Substitutions in an antibody Fv against a Luteolibacter WYL domain-containing protein

Target, a WYL domain-containing protein from Luteolibacter: MSVLSHASLDEIRRSINQRRRIRFIYRKVEVIAEPHLFGNFRKTRAFVLCAWTVHPEERWEYFRLAEMRDVDILLETFGAAREGFNPYDPKIEMVDTSVRI

Starting Fv, numbered sequentially along each chain: VH: EVKLVESGGGLVKPGGSLKLSCAASGFNFIKYLMSWVRQSPEKRLEWVAEVYGLSSIKYYPDTVTGRFTISRDNAKNILYLEMSSLRSEDTAMYYCTRFRWNVSTGKIDFYWGQGTLVTVSA VL: DILLTQSPASLSASVGETVTITCRASENIGKDLAWYQQKQGKSPQLLVYNADSLEEGVPSRFSGSGSDTQFSLKINTLQPEDFGTYYCQHYYDDPWTFGGGTKLEIK

In silico complex, binder last:
Amino acid sequence: MSVLSHASLDEIRRSINQRRRIRFIYRKVEVIAEPHLFGNFRKTRAFVLCAWTVHPEERWEYFRLAEMRDVDILLETFGAAREGFNPYDPKIEMVDTSVRI
Amino acid sequence: EVKLVESGGGLVKPGGSLKLSCAASGFNFIKYLMSWVRQSPEKRLEWVAEVYGLSSIKYYPDTVTGRFTISRDNAKNILYLEMSSLRSEDTAMYYCTRFRWNVSTGKIDFYWGQGTLVTVSA
Amino acid sequence: DILLTQSPASLSASVGETVTITCRASENIGKDLAWYQQKQGKSPQLLVYNADSLEEGVPSRFSGSGSDTQFSLKINTLQPEDFGTYYCQHYYDDPWTFGGGTKLEIK
């Protein structure tokens, strides 16, 4: 059995700052996403990534850092923040890192 | 409609080899974790291999590691299981499965084929 | 490996009765547990996922409950088509494992 590596804070911050797509495993789902904002949920205090998912489906999602595995920062970049991005997301208590608009 | 159709089962002697196939249709194959699960004559179920669509990361339990190889052809929508050094305890119905967890809703999409029988006997 | 212990191993009941099957996990698996029904000669079919969520198309007389280490599948008002074997399965960690099964026979 192989054990998937846990995501690191530094990987997430780099991907947001460089506006690069990432690929990771999330509860046995392969995900390709455009990381936009990293912070903690107001209600649960869990650290989460708000990202635009491009695979498997196109939508906004929150991913708990603790459940992200085998993060791979891809060469592909995204240019501007995706439509619908709110850098002042009311669900987020403290923003650690965010895409600049 | 979703279909998973296994083939390639049969009778083989101990120490022998066999290659199973699973033809998938009715869904976007690359989006799913694909797996093989076997059911012994005693009706015990055991997961024996899985493979991811994009990265092709693979996992095996210790019972089959080094003897079984899972692979997938995403262009043809076929999942494979290559089995070698077969033993009598590998006798089972082998099912192809697909899996995806919906991140936003928590819903599980877990679908099984009809199975293909492998018999390992002297 | 996480061990799932199902009980009872077999059960006989009459149409119209309510039955309960249990599954105990050797470690805390949260709600990462599924229940399957397998009819003679068929592959297992998903009934319940995430411990208590009913799969689409499954009759409402089926229900799941529990968390952590203790889980149950309840079948209210048993119907003739409900006979078969029932399995629990966890997807908390690798390897995924299954319970030993519960054979349900209708009197």

All structures and binding changes described here are computational predictions, not experimental observations.

The first variant put isoleucine in place of heavy Leu54 and lysine in place of heavy Ile57, both in CDR-H2. Leu54 had packed against target Glu30, Ile32 and His55, while Ile57 only grazed target Asp70. The binder bearing both was predicted to engage the target more tightly than the starting design, and became the current lead. Ile54 kept leucine's contacts, Lys57 formed salt bridges with target Asp70 and Asp72, and heavy Tyr59 gained a hydrogen bond to Asp70. Charge pairing is a plausible explanation, though neither substitution was tested alone.

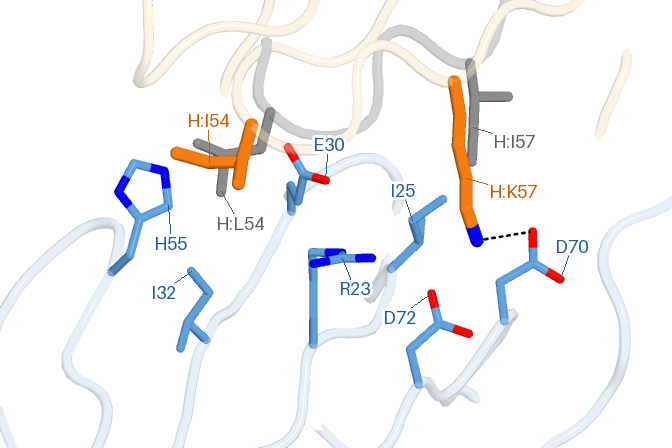
Heavy Leu54 to isoleucine and Ile57 to lysine near target Glu30, Ile32, His55, Asp70 and Asp72, with old side chains gray, new ones orange and target residues blue. Dashes in these pictures mark polar contacts in a single prediction; some don't hold up in repeat predictions, and the text doesn't count them.

Glutamine was tried in place of light Trp96, a CDR-L3 residue that lay against target Lys28. Predicted affinity stood below that of the current lead. Glutamine still touched Lys28, but probably covered its long side chain less well than the broad aromatic ring.

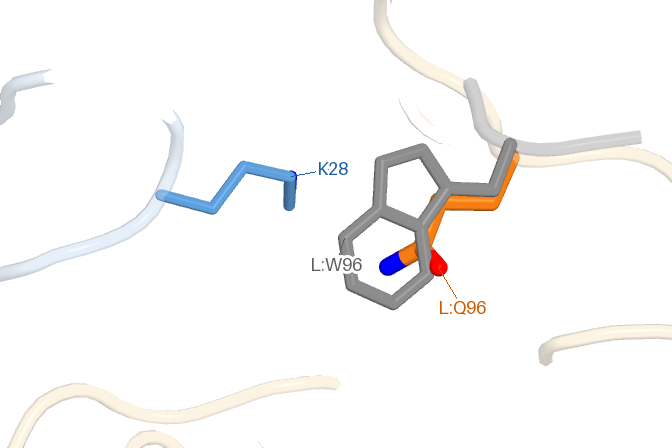
Light Trp96 to glutamine, beside target Lys28.

Arginine in place of heavy Ser55 came together with lysine in place of heavy Arg100, in CDR-H3. Ser55 had touched target Arg23 and hydrogen-bonded to Glu30; Arg100 had paired with target Glu57. The modelled effect on binding was unfavorable. Arg55 made a salt bridge with Glu30 but brought positive charge close to Arg23, Lys100 held no stable contact, and the links from heavy Lys57 to Asp72 and heavy Tyr59 to Asp70 disappeared. Either substitution could have been responsible.

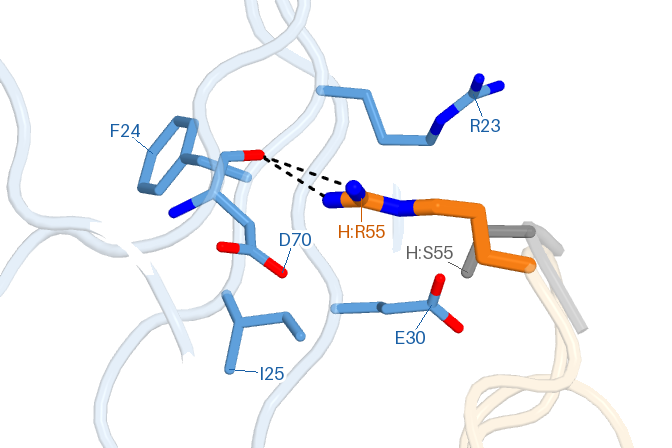
Heavy Ser55 to arginine, near target Arg23, Glu30 and Asp70.

Tyrosine in place of heavy Arg100 altered that partner of target Glu57 on its own. This binder was predicted to hold the target about as tightly as the current lead, and was not carried forward. The ring settled against target Val29 and Pro56, while heavy Lys31 lost its hydrogen bond to the Pro56 backbone. New packing may have offset the lost polar contacts, so the salt bridge appeared replaceable.

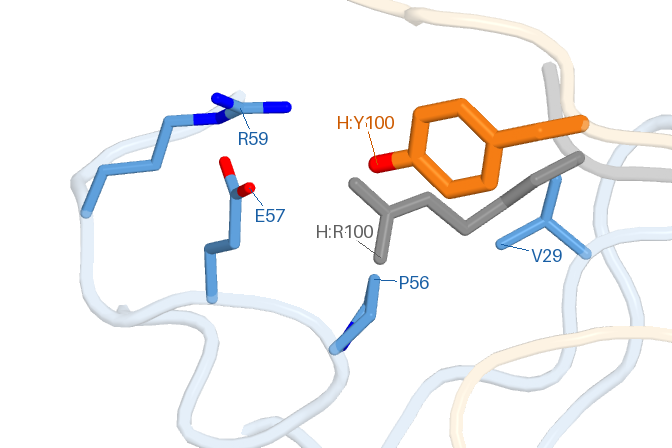
Heavy Arg100 to tyrosine, near target Val29, Pro56 and Glu57.

Next came proline in place of heavy Lys57, which had paired with target Asp70 and Asp72. Computed affinity fell far below that of the current lead. Proline made no lasting contact with the target. Losing the charge pairs probably mattered, and proline's constrained backbone may also have strained the loop.

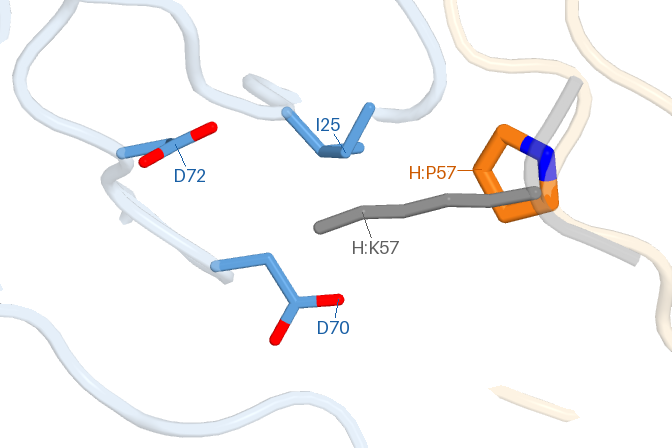
Heavy Lys57 to proline, near target Asp70 and Asp72.

Arginine was put in place of heavy Trp101, a CDR-H3 residue resting on target Arg27. The predicted effect on binding was favorable, and this variant became the current lead. Arg101 still lay along Arg27 and added a hydrogen bond to its backbone; heavy Ile54 also gained contact with target Arg23, and heavy Val103 with Val29. These gains apparently outweighed the closeness of like charges, which nearby light Asp32, paired with Arg27, may have softened.

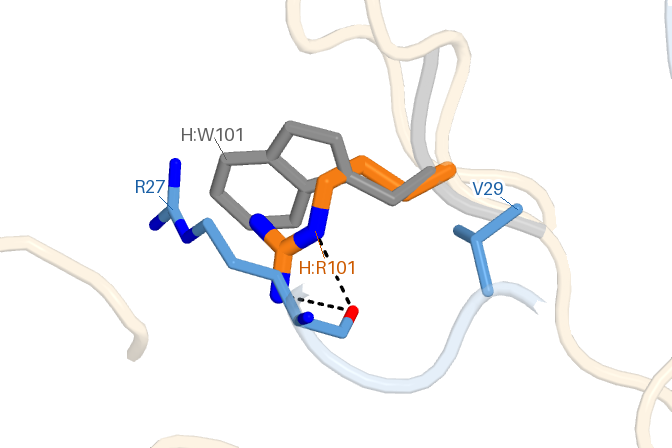
Heavy Trp101 to arginine, near target Arg27 and Val29.

Isoleucine was tried in place of heavy Val103, which sat against target Tyr26, Val29, Glu61 and Phe63. The resulting binder was expected to engage the target about as tightly as the current lead, which was retained. Isoleucine touched the same residues, suggesting that this largely hydrophobic patch had room for an extra methylene but no use for it.

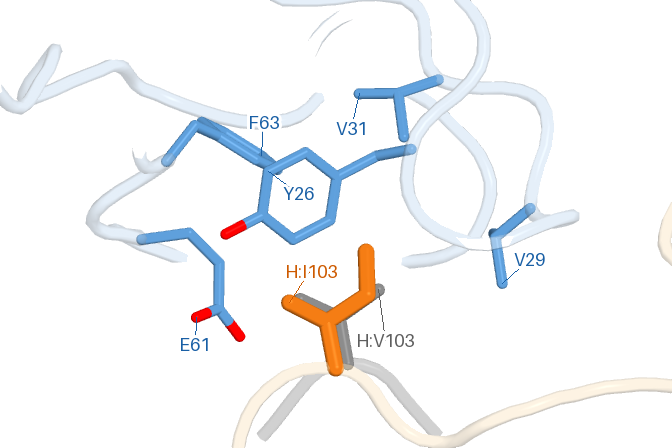
Heavy Val103 to isoleucine, among target Tyr26, Val29, Glu61 and Phe63.

Another variant had proline in place of heavy Gly53, whose backbone hydrogen-bonded to target Glu30. Predicted affinity stood roughly level with the current lead, and glycine stayed. Proline, which has no amide hydrogen, gave up that bond and packed against Glu30 instead, perhaps an even trade. Heavy Lys31 again lost its bond to the target Pro56 backbone.

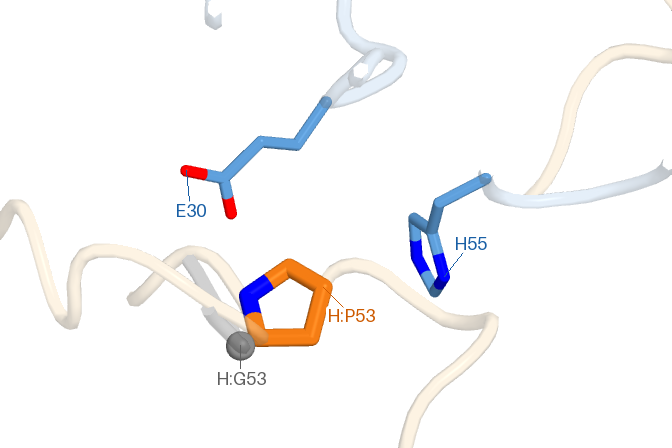
Heavy Gly53 to proline, near target Glu30 and His55.

Leucine in place of heavy Ile30, in CDR-H1, was combined with threonine in place of light Asp32, in CDR-L1. Ile30 had only brushed target His55, whereas Asp32 formed a salt bridge with target Arg27. Together they were unfavorable for modelled binding. Leu30 remained peripheral, Thr32 made no steady contact, and heavy Arg101 lost its bond to the Arg27 backbone. The missing acid seemed the likelier cause, although this variant could not separate the two.

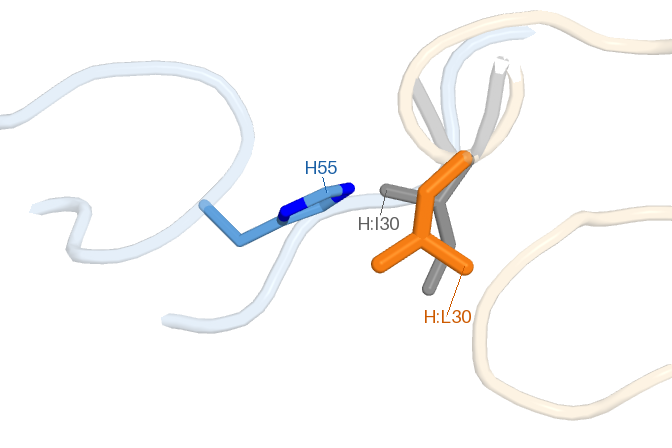
Heavy Ile30 to leucine, beside target His55.

Glutamate was put in place of heavy Tyr52, whose CDR-H2 ring lay across target Ile25, Lys28 and Glu30. This binder was predicted to engage the target much less tightly than the current lead. Glu52 kept only the packing on Ile25 and sat close to the negative Glu30, and heavy Tyr59 lost its bond to target Asp70. Lost aromatic surface and charge repulsion probably compounded each other.

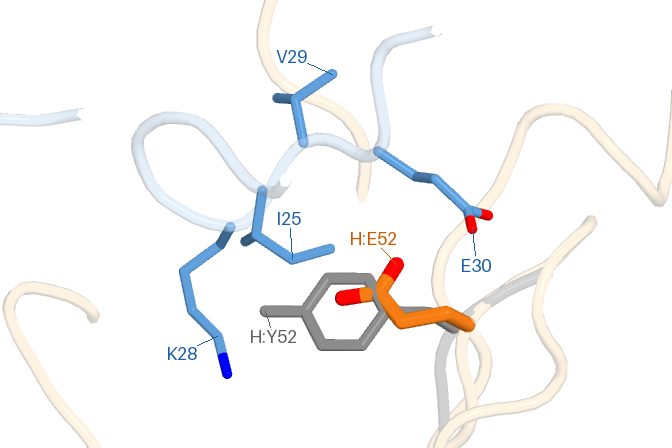
Heavy Tyr52 to glutamate, near target Ile25, Lys28 and Glu30.

Threonine in place of heavy Ile54 changed a residue that packed against target Arg23, Glu30, Ile32 and His55. Computed affinity was about level with the current lead, so isoleucine stayed. Threonine kept the backbone bond to Glu30 and the contacts with Ile32 and His55. Its hydroxyl added a hydrogen bond to Glu30, which may have compensated for reduced packing.

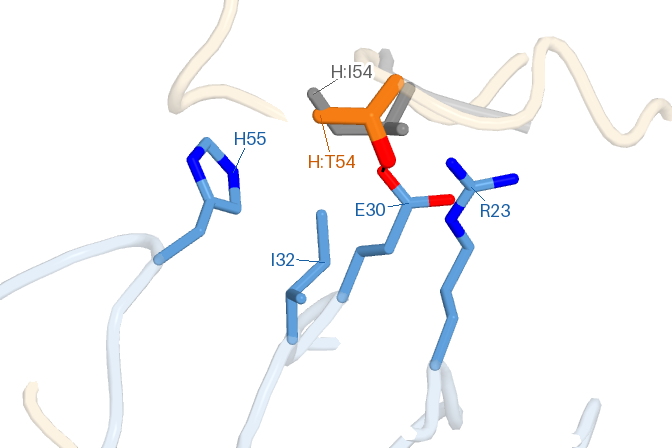
Heavy Ile54 to threonine, near target Arg23, Glu30, Ile32 and His55.

Isoleucine was tried in place of light Asp94, the CDR-L3 salt-bridge partner of target Lys28. The effect on predicted binding was unfavorable. Ile94 lay against target Ser2 and Leu4 instead, and light Asp93 found a salt bridge with target Arg69. These and other rearrangements apparently did not repay the loss of an acid beside Lys28.

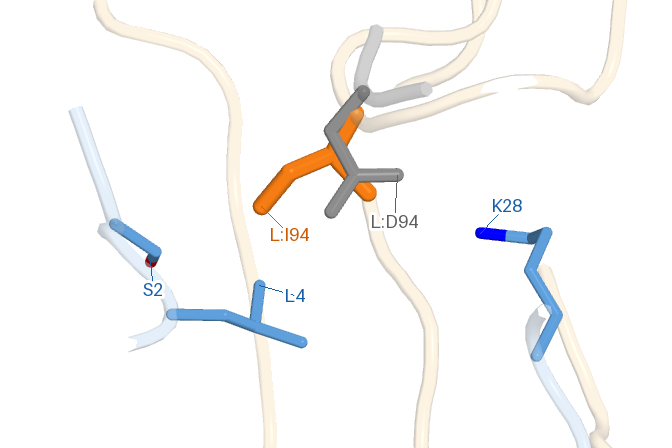
Light Asp94 to isoleucine, near target Ser2, Leu4 and Lys28.

Tyrosine in place of heavy Leu33, in CDR-H1, came with lysine in place of heavy Tyr59. Leu33 had touched target Lys28; Tyr59 had packed against target Ser2 and Leu4 and hydrogen-bonded to Asp70. The binder bearing both was predicted to hold the target far less tightly than the current lead. Tyr33 kept the Lys28 contact and added a hydrogen bond, but Lys59 found no stable partner, and heavy Lys57 lost its bridge to target Asp72. Removing the Tyr59 ring may have been the main cost, though crowding by Tyr33 could not be excluded.

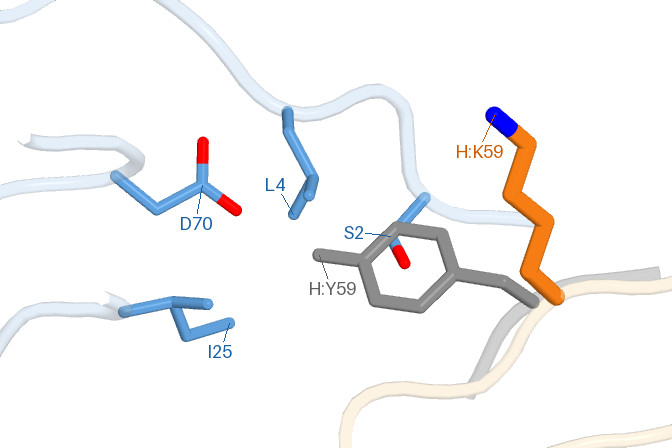
Heavy Tyr59 to lysine, near target Ser2, Leu4 and Asp70.

Asparagine in place of light Asp32 altered only the salt-bridge partner of target Arg27. Modelled affinity stood below that of the current lead. Asn32 held no steady contact, and heavy Arg101 lost its bond to the Arg27 backbone, as it had in the variant carrying light Thr32. Because asparagine is close to aspartate in shape, the negative charge was probably what mattered.

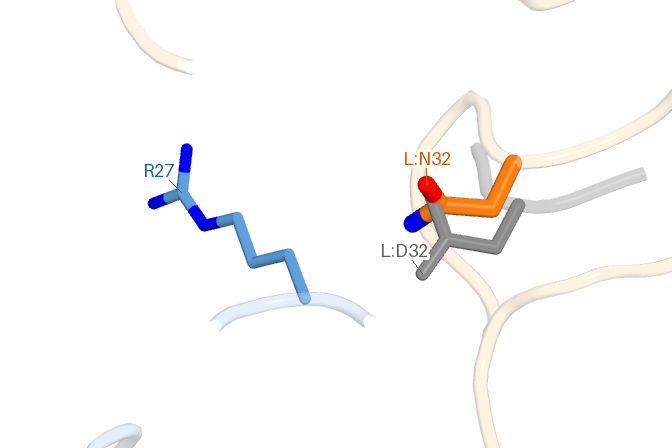
Light Asp32 to asparagine, beside target Arg27.

Phenylalanine was put in place of heavy Ile54, the residue lying among target Arg23, Glu30, Ile32 and His55. The predicted effect on binding was strongly unfavorable. Phe54 lost touch with Arg23 but kept the other contacts, and light Pro95 came away from target Met1. The contacts alone did not explain so large a drop; since threonine was tolerated, the ring may have been too bulky.

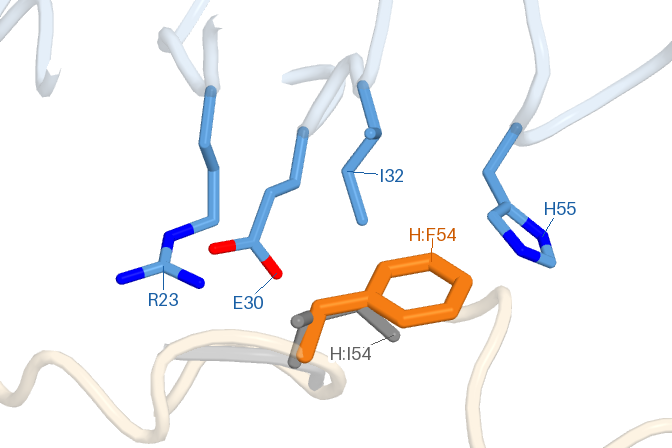
Heavy Ile54 to phenylalanine, near target Arg23, Glu30, Ile32 and His55.

The best design overall carried heavy Ile54, Lys57 and Arg101 with an unchanged light chain. It was predicted to bind far better than the starting Fv, with a confidently modelled interface.

Final sequence: VH: EVKLVESGGGLVKPGGSLKLSCAASGFNFIKYLMSWVRQSPEKRLEWVAEVYGISSKKYYPDTVTGRFTISRDNAKNILYLEMSSLRSEDTAMYYCTRFRRNVSTGKIDFYWGQGTLVTVSA VL: DILLTQSPASLSASVGETVTITCRASENIGKDLAWYQQKQGKSPQLLVYNADSLEEGVPSRFSGSGSDTQFSLKINTLQPEDFGTYYCQHYYDDPWTFGGGTKLEIK

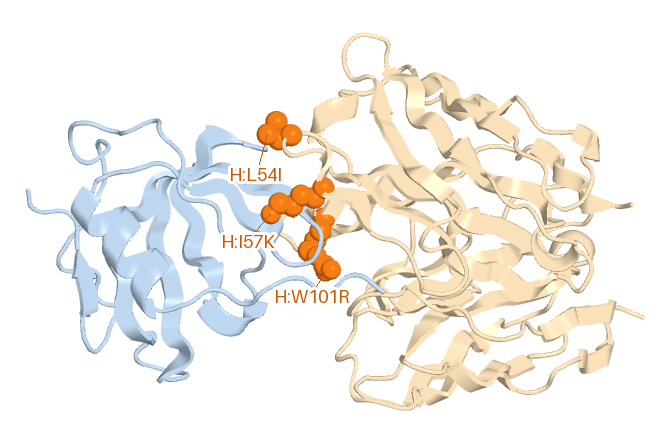
The final complex, with the target pale blue, the binder pale orange and side chains that differ from the start as orange spheres.

The predictions favored a binder that met target Arg27 and Lys28 with acids at light 32 and 94, and flanked Lys28 with aromatic rings at heavy 52 and light 96. They favored lysine at heavy 57 facing target Asp70 and Asp72, and arginine at heavy 101 reaching the Arg27 backbone. Beside target Glu30, Ile32 and His55, heavy 54 suited a compact branched side chain, either isoleucine or threonine. Tyrosine at heavy 59 and serine at heavy 55 looked worth keeping, though each was changed only as part of a pair. Heavy 53, 100 and 103 each tolerated the alternative tried alone there, without gain. The predictions argued against neutralizing either light-chain acid, an acid at heavy 52 next to target Glu30, proline at heavy 57, and a bulky ring at heavy 54.